A minibinder against a Leptolyngbya Crp/Fnr family transcriptional regulator

The binder covers a patch of this Leptolyngbya regulator where the end of a helix leads into a short strand, with loops alongside. The strand presents cysteine, proline and leucine side chains, and this mostly nonpolar centre is bordered by glutamines, an aspartate and an arginine. All the structures here are predicted, and every shift in binding is a computational model's assessment of them rather than a measurement.

Target sequence: MPLVHSSSLNSPLTLSLLRSPKLQFQRKKLLTLRPDCLWEIETGYVRSVTWTGSGEVTTLGIWGAGDMIGKPLSRLKHYQLECLTDVTAQLIPTSNAEAQAAWMRYTNQTEIMLQFMHIRSTSQRLLKLLYWLAARFGTQVDQGYLLDVPLTHQLIAEMLGTTRVTVTRMFNDFAQQGKICPLPRRKLLILCADLGRELAEFEF

Starting binder, 76 residues: MSEEELEENEEIREMAAEFVEQYFEAKAELEAVGDNGSERAKILRRRIRGRKEALSLMLEMEYPTEENREIISQVL

At the start, the binder's first helix lays Glu11, Ile12, Met15 and Phe19 along the target strand from Cys181 to Pro184, while Glu8 forms a salt bridge with target Arg185. From its second helix, Ile43, Arg46 and Arg47 meet the target around Gln177, and Arg49 and Glu53 reach the target loop at Gln143. Each trial changes the working design, meaning the best binder so far.

Trial 1 makes Ser2Thr and Phe19Tyr, and the pair is predicted to improve binding. Binder position 2 has no lasting contact with either side chain. Tyr19 still rests against target Cys181 and adds a hydrogen bond to the backbone of Pro182, which binder Met15 now also touches. The new hydroxyl is the likely source of the gain, though it is not tested alone. Both changes enter the working design.

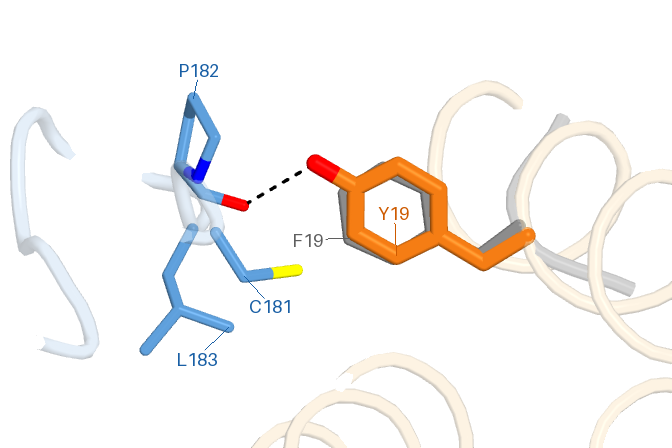
Phe19Tyr beside target Cys181, Pro182 and Leu183, with the old side chain in gray, the new one in orange and target residues in blue. Here and below, any dashes link polar atoms that lie close in one sampled model; the text counts only contacts that most of the models share.

Trial 2, Glu11Met with Arg46Ile, ranks far worse. Met11 gives up the glutamate's contact with target Pro184 and its hydrogen bond to the Arg185 backbone. Ile46 stays against target Gly178, while binder Arg49 loses its hydrogen bond to Gln143. The lost polar bonds may outweigh gains elsewhere, including a salt bridge from binder Glu62 to target Arg185. Neither change is kept.

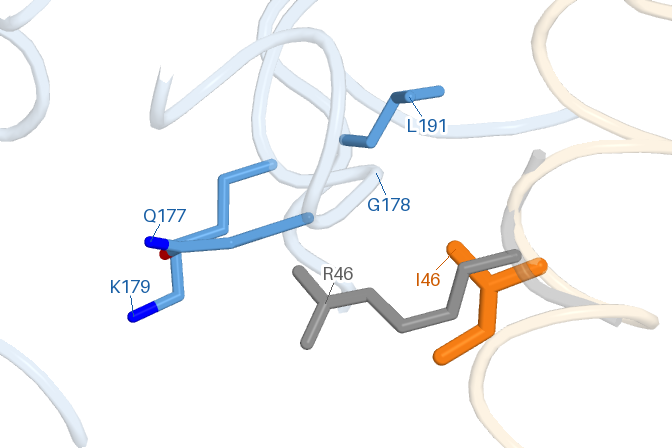
Arg46Ile with target Gln177, Gly178, Lys179 and Leu191.

In trial 3, Glu8Asp, Glu11Arg and Leu57Phe are predicted to destabilize the complex greatly. Asp8 forms a salt bridge with target Arg185, and Phe57 spreads across Leu146, Leu183, Pro184 and Lys187. Arg11, however, holds neither Pro184 nor the Arg185 backbone. That loss echoes trial 2 and suggests that Glu11 matters. The set is dropped.

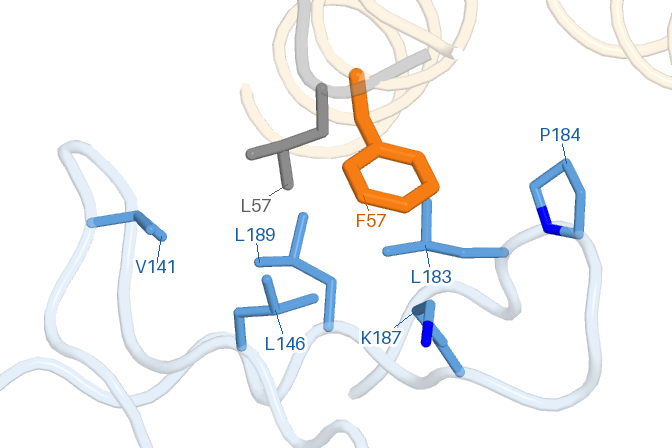
Leu57Phe among target residues including Leu146, Leu183, Pro184 and Lys187.

Trial 4 combines Arg49Ala and Glu62Gln and ranks about the same. Ala49 touches target Gln143 without the arginine's hydrogen bond, and Gln62 loses what was only a glancing contact with target Arg185. Both interactions appear dispensable, and the working design stays as it is.

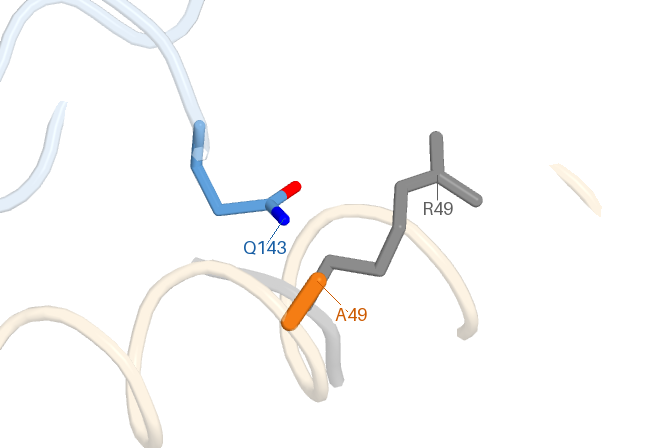
Arg49Ala next to target Gln143.

With Glu53Asn and Ala54Trp, trial 5 underperforms badly in silico and is discarded. In the working design, Glu53 lies against target Val141, Asp142, Gln143 and Leu189, while Ala54 just grazes Cys181, Leu183 and Leu189. The variant cannot be placed reliably on the target, so its contacts are unknown. A tryptophan may simply be too large for the space above the strand.

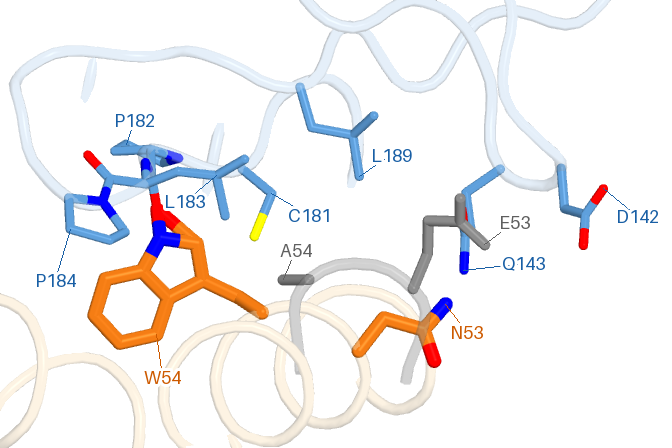
Glu53Asn and Ala54Trp with target Asp142, Gln143, Leu189 and the stretch from Cys181 to Pro184.

Trial 6 brings in Glu11Met, Tyr19Trp and Met61Trp, which are predicted to impair binding severely. Again no dependable arrangement of the complex emerges. The changes remove the groups that hydrogen bond to the target backbone at Pro182 and Arg185, and add bulk where Met61 met Pro184. Any of these could contribute, and none of the changes is retained.

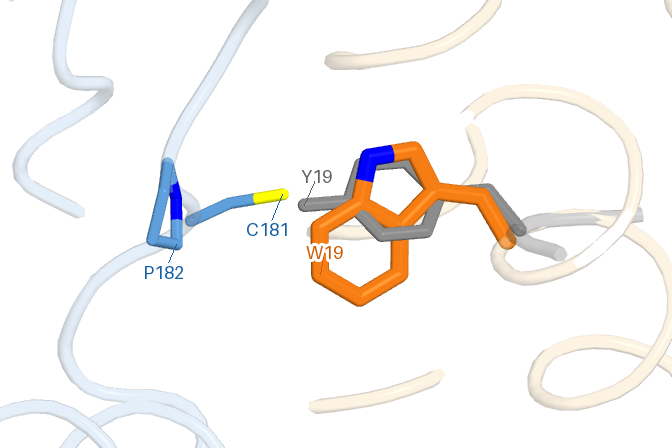
Tyr19Trp beside target Cys181 and Pro182.

Glu8Tyr and Glu53Arg, in trial 7, rank worse. Tyr8 lies against target Pro184 and Arg185. Arg53 removes the like-charge pairing with target Asp142 and keeps the hydrogen bond to its backbone, but leaves Val141 and Gln143, and binder Arg49 also slips from its seat on Gln143. A better charge match is evidently not enough in this pair, perhaps because the long arginine fits the loop poorly. Both are set aside.

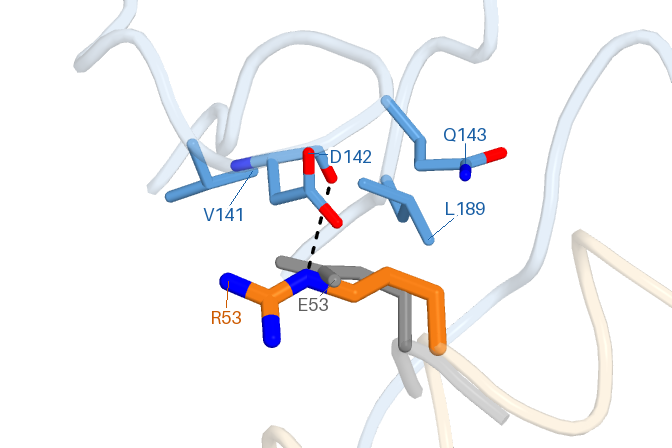
Glu53Arg with target Val141, Asp142, Gln143 and Leu189.

Trial 8 makes Arg49Gly and Arg51Phe, and together they are predicted to stabilize the complex. Gly49 all but leaves target Gln143, while Phe51 takes over the contact with Cys181, where a nonpolar ring plausibly suits the cysteine better than a charged side chain does. Binder Arg47 shifts its hydrogen bond from the backbone of target Gln176 to that of Ala175, Glu53 gains one to the Gln143 backbone, and Leu57 parts from Leu189. The credit cannot be divided, and both changes are carried forward.

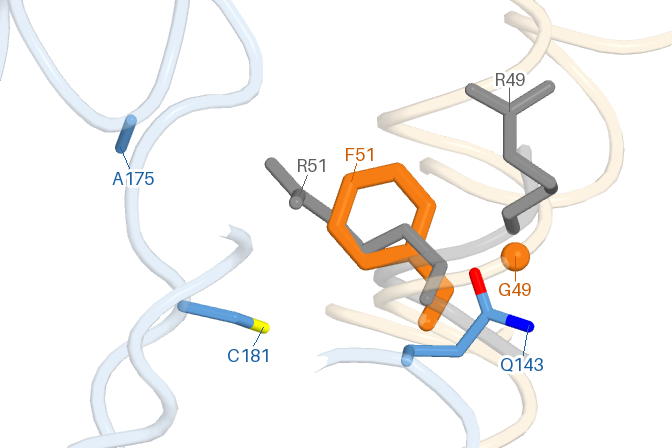
Arg51Phe and Arg49Gly with target Gln143, Ala175 and Cys181.

In trial 9, Met15Phe, Ile43Phe and Glu53Ser leave predicted binding essentially unchanged. Phe15 covers the same target stretch as the methionine, Pro182 to Pro184, and Phe43 remains on Gln177. Ser53 retains only a contact with target Gln143, without the glutamate's hydrogen bonds. Glu53 thus seems less essential than its reach implies, although shifts elsewhere could mask a cost. Nothing is adopted.

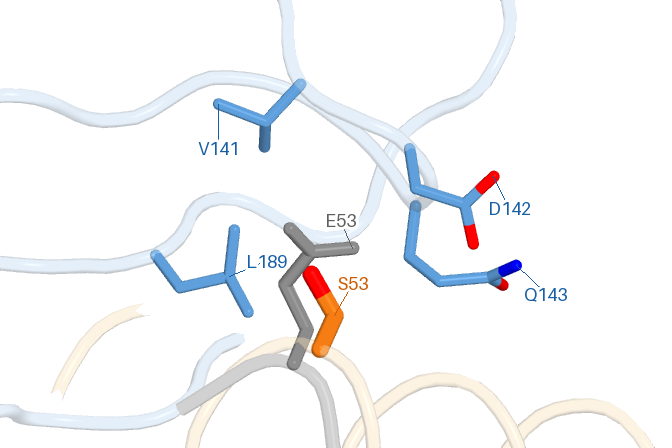
Glu53Ser near target Val141, Asp142, Gln143 and Leu189.

Trial 10, Ala17Leu plus Gln22Glu, ranks level with the working design and is not taken up. Position 17 does not engage the target before or after, and position 22 only brushes Gln176 in either form, which is consistent with the flat result.

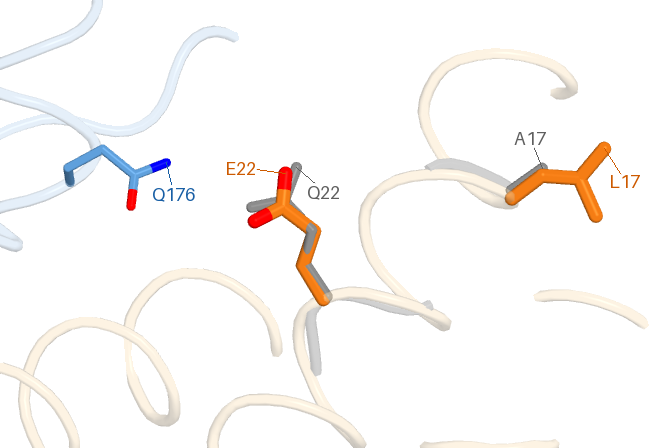
Gln22Glu and Ala17Leu with target Gln176.

Glu8Phe, Ile12Thr and Met58Leu make up trial 11, which performs about the same in silico. Phe8 trades the salt bridge for ring contact with target Pro184 and Arg185. Thr12 scarcely reaches Pro184, Leu58 stays on it, and binder Tyr19 loses its close fit against Cys181 and Pro182. Gains and losses may cancel, and the changes are left out.

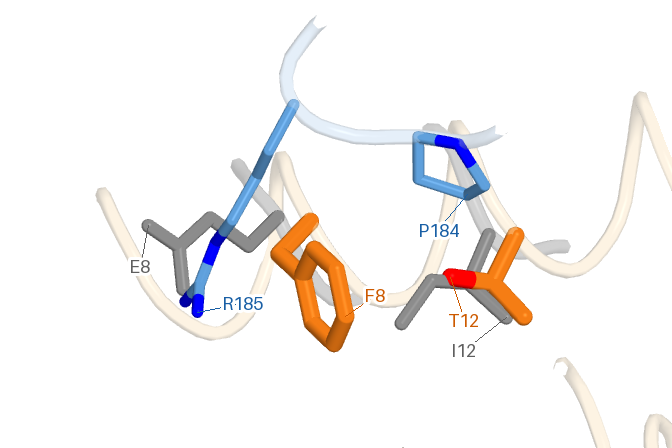
Glu8Phe and Ile12Thr beside target Pro184 and Arg185.

Trial 12 tries Glu18Arg and Val33Ile, with no appreciable change in rank. Neither position holds a contact with the target, so even a charge reversal seems to go unfelt. The working design is unaltered.

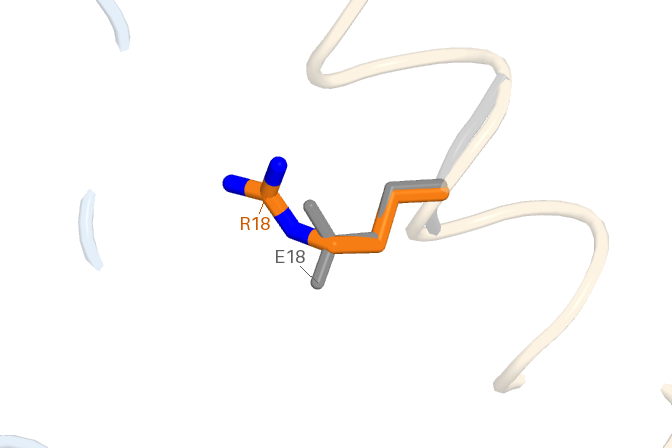
Glu18Arg, with no target residue near enough to be drawn.

With Lys52Arg, Leu59Asn and Pro64Leu, trial 13 outperforms the working design in silico. None of these residues, old or new, is in sustained contact with the target. Elsewhere, binder Leu57 settles on target Leu183, Glu53 loses its hydrogen bond to the Asp142 backbone, and Met61 leaves Pro184. The contacts do not explain the gain, which might come indirectly from the binder's own shape. All three changes are kept.

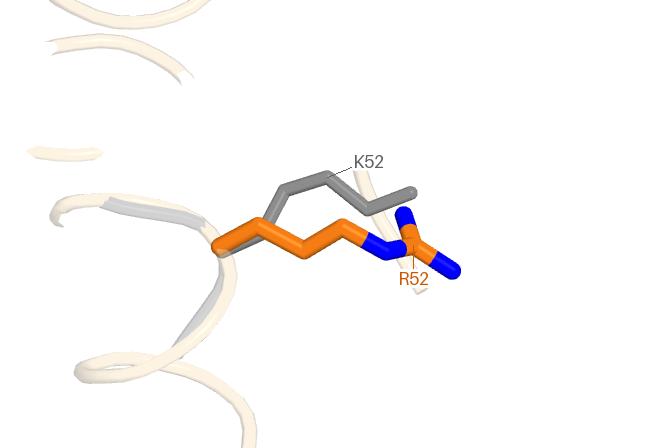
Lys52Arg, with no target residue close enough to show.

Trial 14 pairs Arg40His with Glu53Trp and is predicted to impair binding. His40 loses a faint contact with target Gln176. Trp53 keeps Val141, Gln143 and Leu189 and extends to Leu146 and Leu183, but binder Met15, Arg46 and Phe51 no longer sit snugly on Pro182, Gly178 and Cys181, respectively. The large ring may make room for itself at the expense of the wider fit. The pair is rejected.

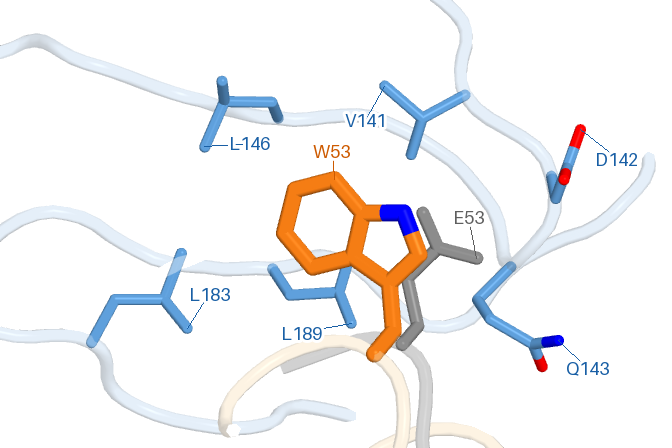
Glu53Trp among target Val141, Asp142, Gln143, Leu146, Leu183 and Leu189.

In trial 15, Arg46Tyr and Leu57Met rank far worse and are dropped. Tyr46 still touches target Gly178 but lacks the arginine's hydrogen bonds to the backbone of Gln177 and Gly178. Met57 moves from target Leu183 to Val141 and Leu146. Arginine suits the exposed carbonyls at the end of a helix, so its loss is a plausible cause.

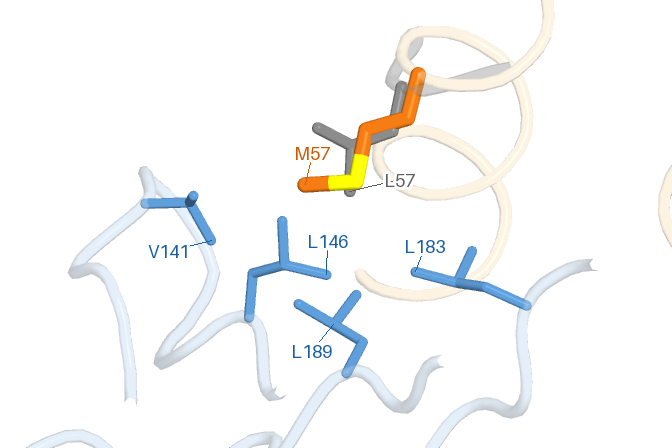
Leu57Met with target Val141, Leu146, Leu183 and Leu189.

Trial 16 introduces Glu8Trp, Tyr19Ile and Met58Leu and is predicted to destabilize the complex strongly. Trp8 touches target Arg185 without a salt bridge, Leu58 remains on Pro184, and Ile19 loses hold of both Cys181 and Pro182, hydrogen bond included. Since trial 11 tolerated Leu58 and an aromatic residue at position 8, suspicion falls mainly on the loss of Tyr19. None of the changes is kept.

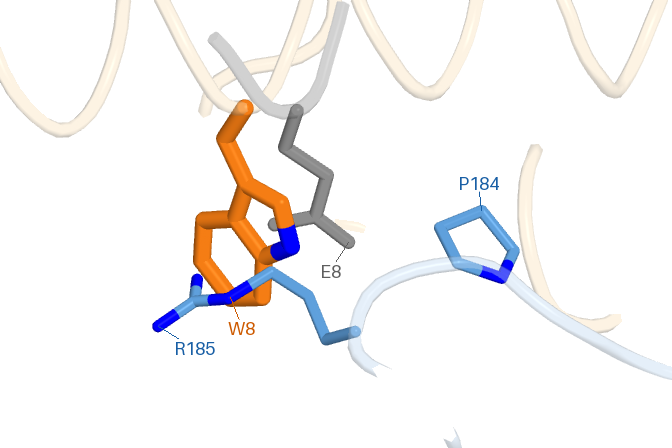
Glu8Trp beside target Pro184 and Arg185.

Tyr19Pro and Glu53Phe, in trial 17, underperform by a wide margin in silico. The binder has no trustworthy placement from which to read new contacts. Proline removes the ring and hydroxyl that met target Cys181 and Pro182 and may distort the first helix, while phenylalanine could crowd the loop around Gln143. Both are discarded.

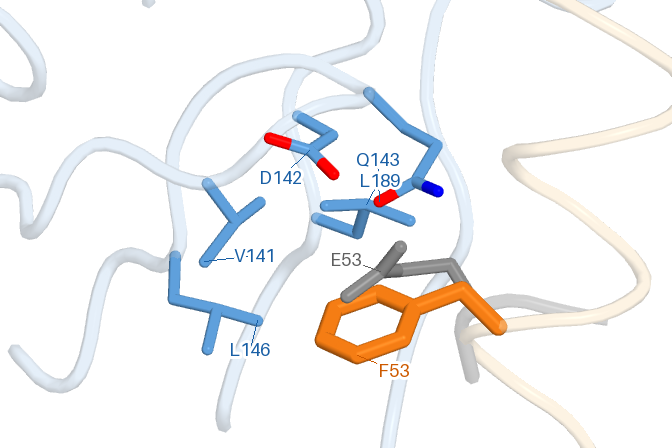
Glu53Phe with target Val141, Asp142, Gln143, Leu146 and Leu189.

Trial 18 makes Glu53Ala and Leu57Met and ranks about even. Ala53 touches only target Gln143 and carries no charge to oppose Asp142. Met57 holds Leu183 and picks up Val141 and Leu189, possibly filling in for the glutamate. Its tolerance here points further toward Arg46Tyr as the costly change in trial 15. The working design stands.

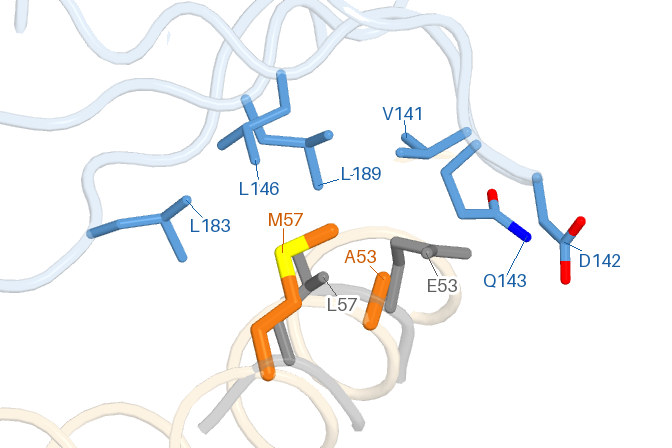
Glu53Ala and Leu57Met with target Val141, Asp142, Gln143, Leu146, Leu183 and Leu189.

The best design overall is the one from trial 13, carrying Ser2Thr, Phe19Tyr, Arg49Gly, Arg51Phe, Lys52Arg, Leu59Asn and Pro64Leu. It ranks far better than the starting binder, and its interface is predicted with confidence.

Final binder: MTEEELEENEEIREMAAEYVEQYFEAKAELEAVGDNGSERAKILRRRIGGFREALSLMNEMEYLTEENREIISQVL

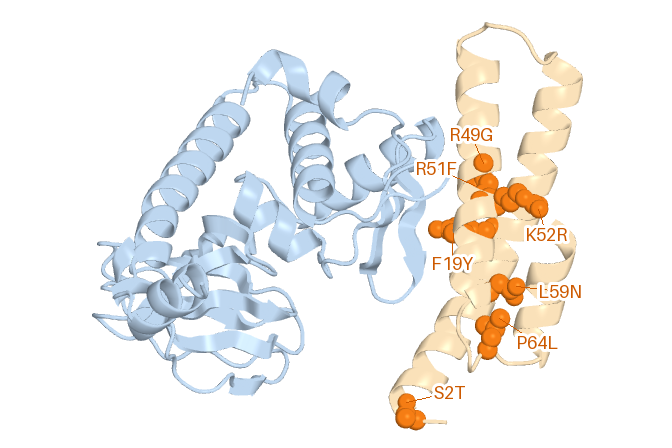
The whole final complex, with the target in pale blue, the binder in pale orange and the side chains that differ from the start as orange spheres.

Against this target, the predictions favor nonpolar cover over the strand from Cys181 to Pro184, secured by hydrogen bonds to the target's backbone. Binder Ile12, Met15, Tyr19, Phe51, Leu57 and Met58 supply the cover. The favored bonding residues are tyrosine at 19 for target Pro182, glutamate at 11 for Arg185, and arginine at 46 for Gln177 and Gly178. Every trial that replaces one of these ranks far worse, though always alongside other changes. Binder Ile43 and Arg47 add contacts with the target helix, while the Glu8 salt bridge and the Arg49 hydrogen bond appear optional.

At binder position 53, the predictions accept glutamate, serine or alanine, and disfavor the combinations containing bulky arginine, tryptophan or phenylalanine. They also argue against asparagine at 53 paired with tryptophan at 54, and against proline at 19. A larger side chain that touches more of the target brings no predicted benefit in these trials when the existing strand contacts or backbone hydrogen bonds are lost along with it.